# Mutating a nanobody against a bacterial MoaD family protein

Target, a bacterial MoaD family protein: MTVKYFGDIRPLVGGRKAEEWRQPEPEVRSLLKALGKRHPALENRLWEGDQLSSTMIILVNGRSIDFLNGIKTSLQPDDLVDVFPVEAGG

Starting nanobody, numbered sequentially along the chain: DVQLVESGGGLVQAGGSLRVSCAASGRTGGILLMGWFRQAPGKEREFVAAILWILGSTYYADSVKGRFTISRDSAKNTVYLQMNSLKPEDTAVYYCAASETFFEERVGSAGLYNYWGQGTQVTVSS

In silico complex, binder last:
Amino acid sequence: MTVKYFGDIRPLVGGRKAEEWRQPEPEVRSLLKALGKRHPALENRLWEGDQLSSTMIILVNGRSIDFLNGIKTSLQPDDLVDVFPVEAGG
Amino acid sequence: DVQLVESGGGLVQAGGSLRVSCAASGRTGGILLMGWFRQAPGKEREFVAAILWILGSTYYADSVKGRFTISRDSAKNTVYLQMNSLKPEDTAVYYCAASETFFEERVGSAGLYNYWGQGTQVTVSS
Repeated sequence: MTVKYFGDIRPLVGGRKAEEWRQPEPEVRSLLKALGKRHPALENRLWEGDQLSSTMIILVNGRSIDFLNGIKTSLQPDDLVDVFPVEAGG
Repeated sequence: DVQLVESGGGLVQAGGSLRVSCAASGRTGGILLMGWFRQAPGKEREFVAAILWILGSTYYADSVKGRFTISRDSAKNTVYLQMNSLKPEDTAVYYCAASETFFEERVGSAGLYNYWGQGTQVTVSS
């Protein structure tokens, strides 16, 4: 699957705009946990305790997970996952 | 269910400026992308500009770069298109559009957009 990073997330992943993720992840939660392990600077931005931080927006195939199953949204090997920050004021 | 309402169209002389607005109402919380398309008589609807709501990133058709500016007011769920240095070729019906889907390479494709306004006429006289 392809993971894309936007805005002020990019410095937290070494400046990457995109990353090919070759390991199978069944759900968004497992993917995000794996991304935090690979990119330690991203970890604290992703999580507020055991919940996805309200400062993060995650799209799967162009749609916000808020309109799917949240962090339990199922993933397929060819999915596109976008990782956005929530910008202040908007 | 999202409704889009354009305003601010009219008649303007070439070289002049005009600002059109689009207010979104209803279940707007899922909107990721808002933008403008235009259609002149006998032509296909063409992309003008778009703004990615959550980051404020802007996208423009080449024909309007440097002349048009898209902006947003998040508190009013409203986008604006400031059109400067207008030409007779800019004469068209301008449609507001919105999408709950975002693919950066497809922001100029009308097929990406789920919701459409009724349009506002912009007429540029020479």

All structures and binding effects here come from computation, not from measurement.

## The CDR loops along the target's strands

L32→I + T101→S vs. the parent sequence (the best design so far): weaker predicted binding. In CDR1, I32 still rests against target L59, as leucine does. In CDR3, T101 packs against target G62, whereas S101 only grazes G62 and R63. Losing threonine's methyl group may loosen the fit, though either mutation could be responsible.

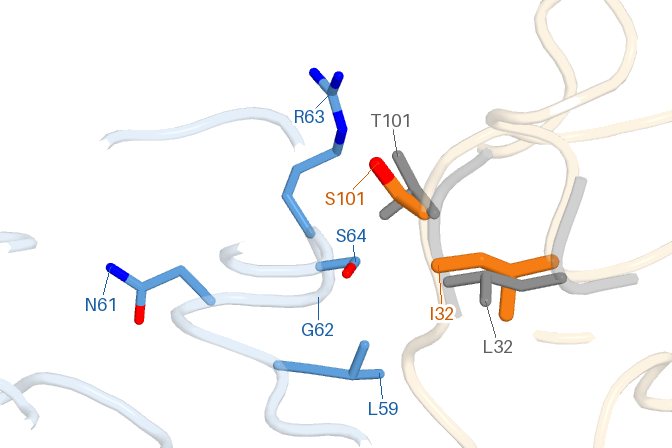
L32→I + T101→S near target L59, G62 and R63, with old side chains gray, new ones orange and target residues blue. These views use one predicted model apiece and draw its polar contacts as dashes; some don't hold up in repeat predictions, and the text doesn't count them.

In this binder, G30→I + I54→L does not appreciably alter predicted binding. I30 packs against target F67, which glycine hardly reaches. In CDR2, L54 keeps isoleucine's contact with target I57 but loses F84. A gain and a loss may be cancelling, and the parent sequence stays.

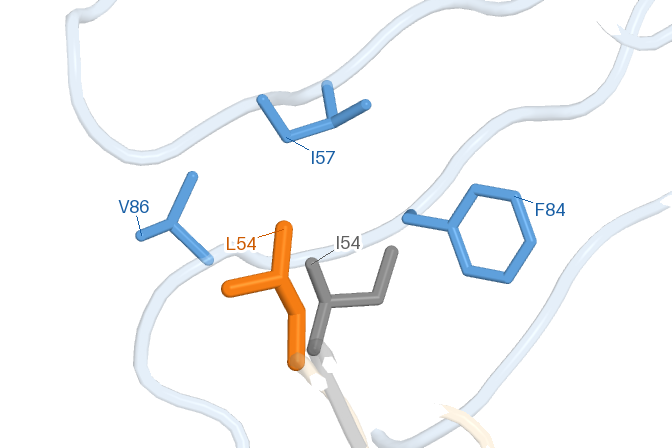
I54→L beside target I57, F84 and V86.

The L52→R + F103→M variant, set against the parent sequence, is predicted to be a much weaker binder, with no reliable pose. In the parent sequence, L52 lies against target F84, and F103 against target N61, G62 and L80. Putting a charge beside F84 and removing a flat ring are both plausible costs.

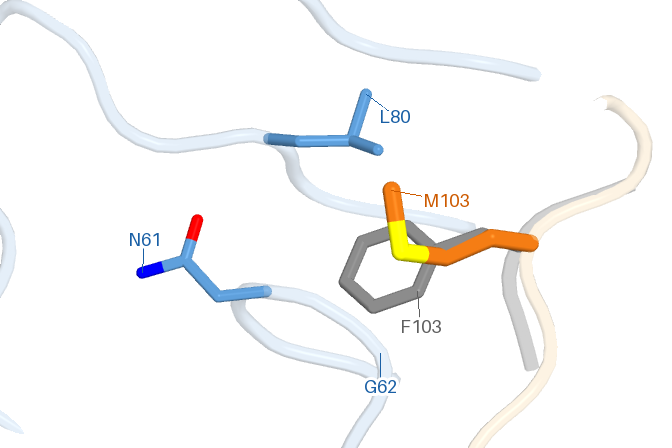
F103→M laid onto the earlier design's pose, near target N61, G62 and L80.

## The target loop from N61 to F67

Next is G30→P + T101→Q + E104→D. Predicted verdict: gain. P30 gives target F67 a nonpolar ring to pack against. Q101 keeps threonine's contact with target G62, adds R63, and hydrogen-bonds to the N61 backbone, a job that suits its longer, amide-tipped side chain. Binder E100 also gains a salt bridge to R63, while D104 gives up glutamate's faint contact with target F6. All three mutations enter the parent sequence, their separate contributions unknown.

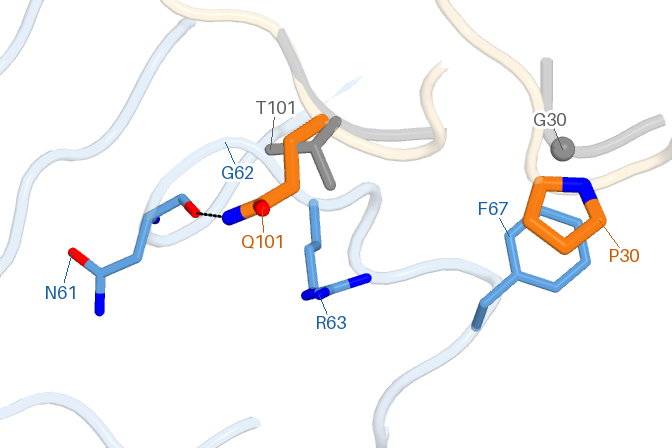
T101→Q and G30→P with target N61, G62, R63 and F67.

The L32→V + Q101→E mutant is classed as strongly affinity-reducing in the prediction. The shorter V32 no longer reaches target L59 and just brushes G62. E101 still packs against target R63 but loses G62 and the hydrogen bond to N61. Unlike glutamine, a charged glutamate side chain cannot donate a hydrogen bond, which may explain that loss.

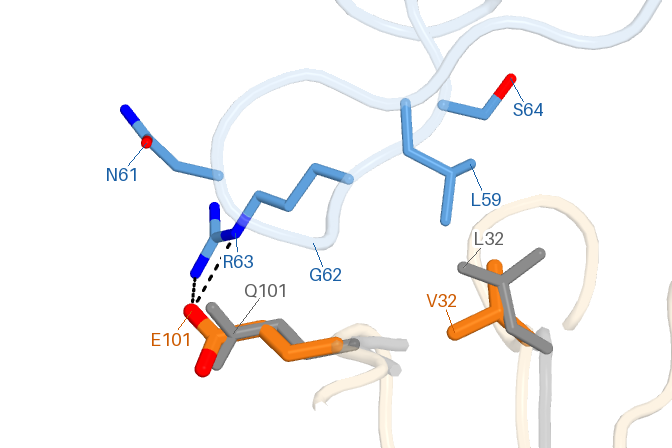
Q101→E and L32→V near target L59 and the N61–S64 loop.

## The hydrophobic patch at F6, L59 and F84

L55→N + F102→Y vs. the parent sequence: stronger predicted binding. Y102 does what phenylalanine does, covering target F6, L59 and F84 and making a backbone-to-backbone hydrogen bond with G62. In CDR2, N55 retains leucine's contact with target E87 but not its packing against F84 and P85, while binder I54 picks up target L59. That shift may help, though the contacts offer no clear explanation. Both mutations are carried forward.

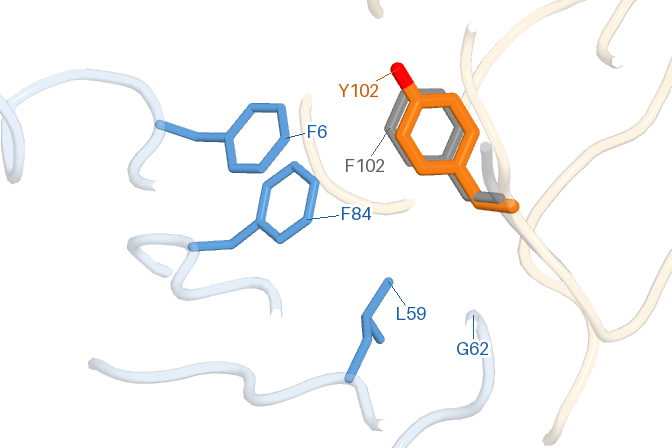
F102→Y among target F6, L59, G62 and F84.

In this binder, P30→D + L32→P + Y102→F sharply reduces predicted binding. F102 keeps tyrosine's contacts, but P32 loses target L59, and binder I54 loses target F84. D30 stays against target F67 and forms a salt bridge with R63, while binder E100 loses its own bridge to that arginine. Binder D104 gains target F6. Trading one salt bridge for another probably does little to offset the lost hydrophobic packing.

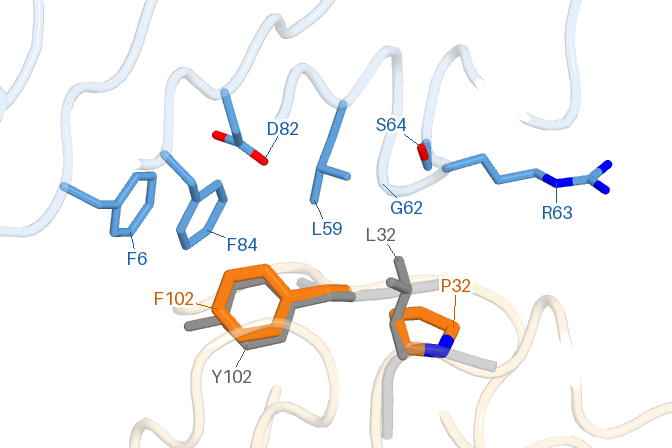
Y102→F and L32→P near target F6, L59, G62 and F84.

The P30→Y + L52→Q variant is expected to bind far more weakly than the parent sequence, and its pose is uncertain. Tyrosine is much bulkier than the proline beside target F67, and glutamine puts a polar amide where leucine meets target F84. Either could disturb the fit.

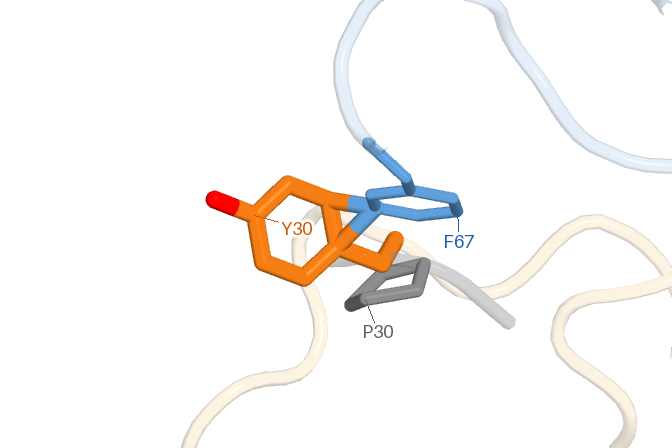
P30→Y beside target F67.

Then comes G29→M + L32→W + Y102→R. Predicted verdict: a large loss, with no dependable placement on the target. In the parent sequence, G29 skims target F67 and L32 meets L59, so both replacements may crowd CDR1. Arginine also brings a charge to the nonpolar F6, L59 and F84 surface that the ring of Y102 covers.

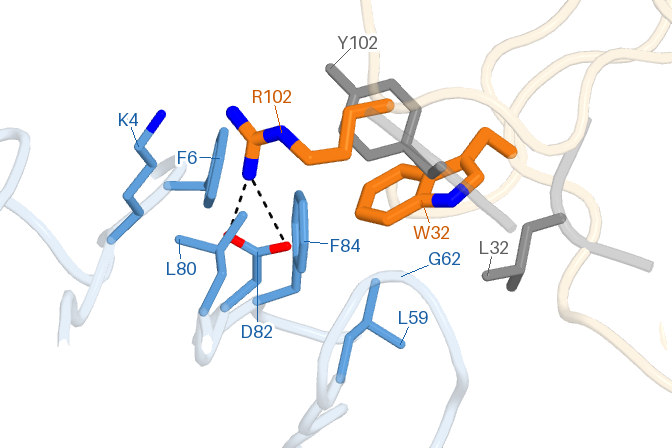
Y102→R and L32→W near target F6, L59, D82 and F84.

For the G29→I + L32→Y mutant, the computed classification is strongly affinity-reducing. I29 loses even glycine's slight contact with target F67. Y32 leaves target L59 for R63 and S64, hydrogen-bonding to the S64 backbone. Binder I54 loses target F84, while binder D104 gains F6. The new contacts seem a poor substitute for the hydrophobic ones.

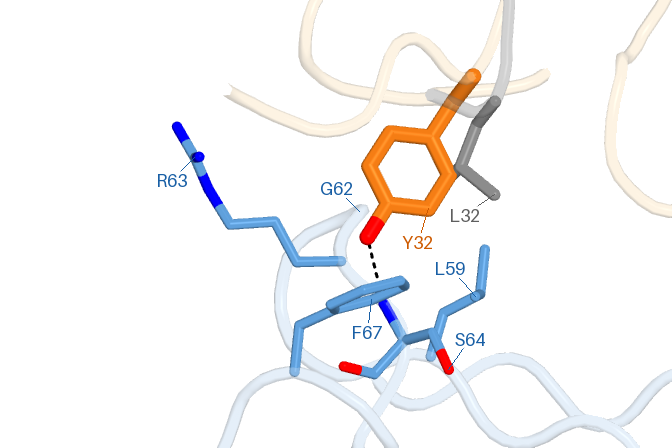
L32→Y near target L59, R63, S64 and F67.

## CDR3 and the edges of the site

L52→Y + F103→L + D104→Y vs. the parent sequence: far weaker predicted binding, without a trustworthy pose. Tyrosine may be too large for leucine's place against target F84, and L103 lacks the ring that spans target N61, G62 and L80. D104 has no stable contact in this parent sequence, so the contacts say little about its replacement.

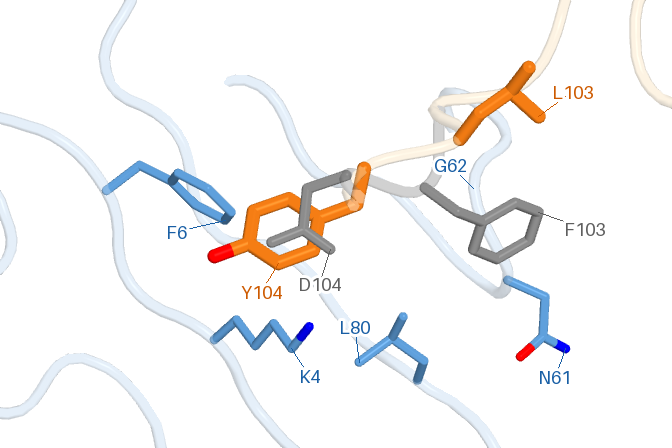
D104→Y and F103→L laid onto the earlier design's pose, near target K4, F6, N61 and L80.

In this binder, E105→D + A110→I boosts predicted binding. Neither CDR3 position touches the target consistently, before or after, so direct contacts do not explain the gain. An effect on the loop's shape is possible. Both mutations join the parent sequence.

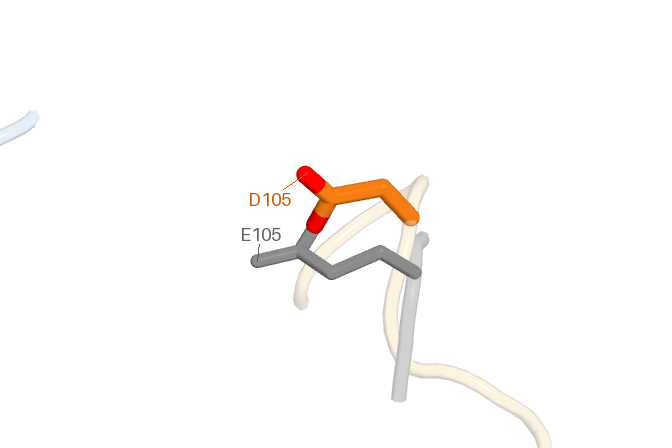
E105→D, with no target residue close enough to be drawn.

The L32→E + E100→R variant, compared with the parent sequence, is modelled as a much weaker binder with no well-defined pose. Both mutations look chemically mismatched. One puts a carboxylate where leucine meets target L59, and the other replaces the acidic partner of target R63 with a like charge.

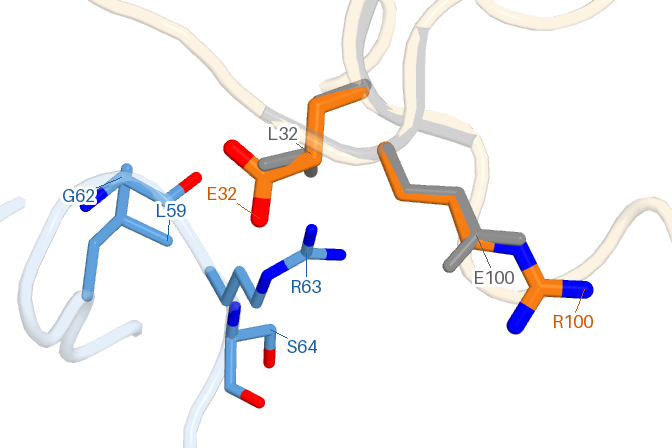
E100→R and L32→E laid onto the earlier design's pose, near target L59 and R63.

## CDR2 and CDR3 around F84

Now take N55→L + Y102→F. Predicted verdict: loss. L55 packs against target F84 and P85, whereas N55 only grazes F84 and E87 in the current parent sequence. F102 matches tyrosine's contacts, but binder I54 loses target L59. Undoing the earlier pair thus removes the contact that came with it. This supports the N55 and Y102 combination without showing which residue matters more.

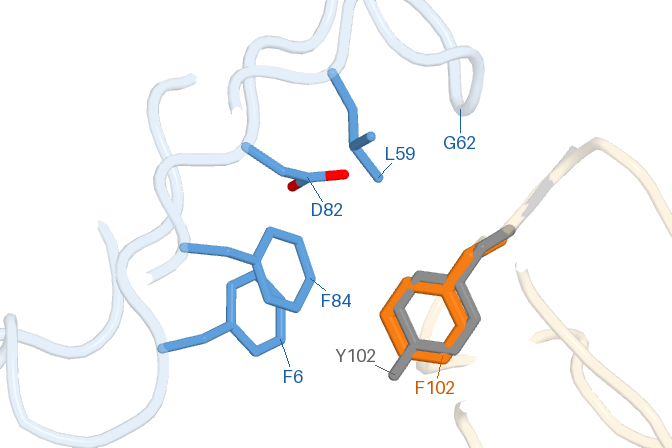
Y102→F near target F6, L59, D82 and F84.

The L52→P + I54→Y mutant is predicted to be strongly affinity-reducing. P52 loses target F84, and Y54 keeps I57 but loses L59 and F84. Binder Y54 and G56 form backbone hydrogen bonds with target E87, and binder L32 gains R63. CDR2 appears to trade its hydrophobic seat for polar contacts that do not compensate.

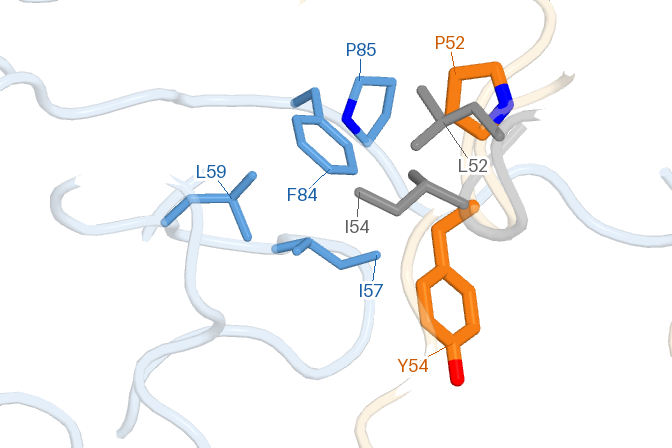
I54→Y and L52→P near target I57, L59, F84 and P85.

I54→F + Y102→L + D104→Y vs. the parent sequence: much weaker predicted binding, with no convincing pose. Phenylalanine may not fit isoleucine's space among target I57, L59 and F84, and leucine offers the F6 patch less surface than tyrosine. In the current parent sequence D104 forms a salt bridge with target K4, which tyrosine cannot make.

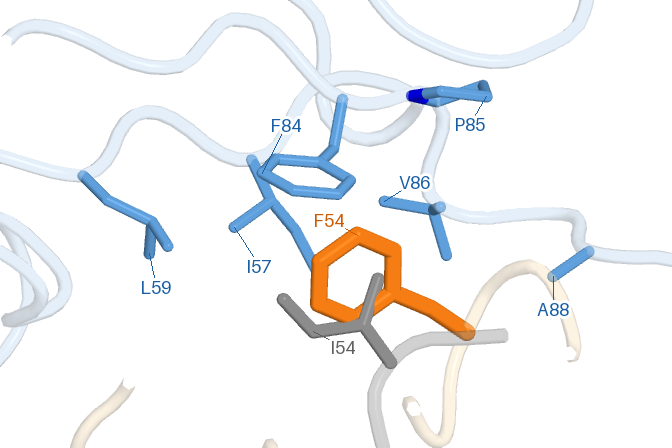
I54→F near target I57, L59, F84 and P85.

## What this target wants from a binder

The best design carries G30→P + L55→N + T101→Q + F102→Y + E104→D + E105→D + A110→I. It has a confidently modelled interface and is predicted to bind far better than the starting nanobody.

Final sequence: DVQLVESGGGLVQAGGSLRVSCAASGRTGPILLMGWFRQAPGKEREFVAAILWINGSTYYADSVKGRFTISRDSAKNTVYLQMNSLKPEDTAVYYCAASEQYFDDRVGSIGLYNYWGQGTQVTVSS

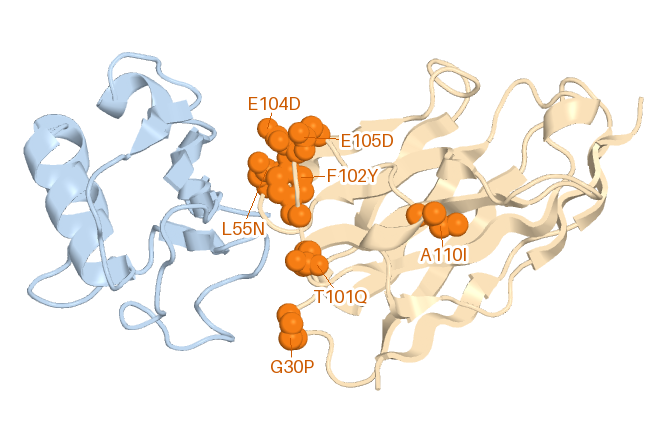
The final complex, with the target pale blue, the binder pale orange and side chains that differ from the start as orange spheres.

Every mutant combines mutations, so preferences at single positions are inferences. At the center, the predictions favor close hydrophobic packing: binder L32 against target L59, L52 against F84, and I54 against I57, L59 and F84. They also favor aromatic rings at binder 102, covering target F6, L59 and F84 while its backbone bonds to G62, and at 103, against N61, G62 and L80.

Around the rim, they favor a compact nonpolar P30 against target F67, a neutral amide at binder 101 to reach the N61 backbone, and acidic E100 and D104 facing target R63 and K4. N55 is favored together with Y102, and D105 together with I110, though the contacts leave those gains largely unexplained.

The changes to avoid are replacements of binder L32 or L52, since every mutant altering either is predicted to bind more weakly. The predictions also disfavor mutants that put aromatic bulk at 54, remove the ring at 102 or 103, or reverse the charge at 100. Where a new hydrogen bond or salt bridge comes with lost packing on target L59 and F84, they favor keeping the packing.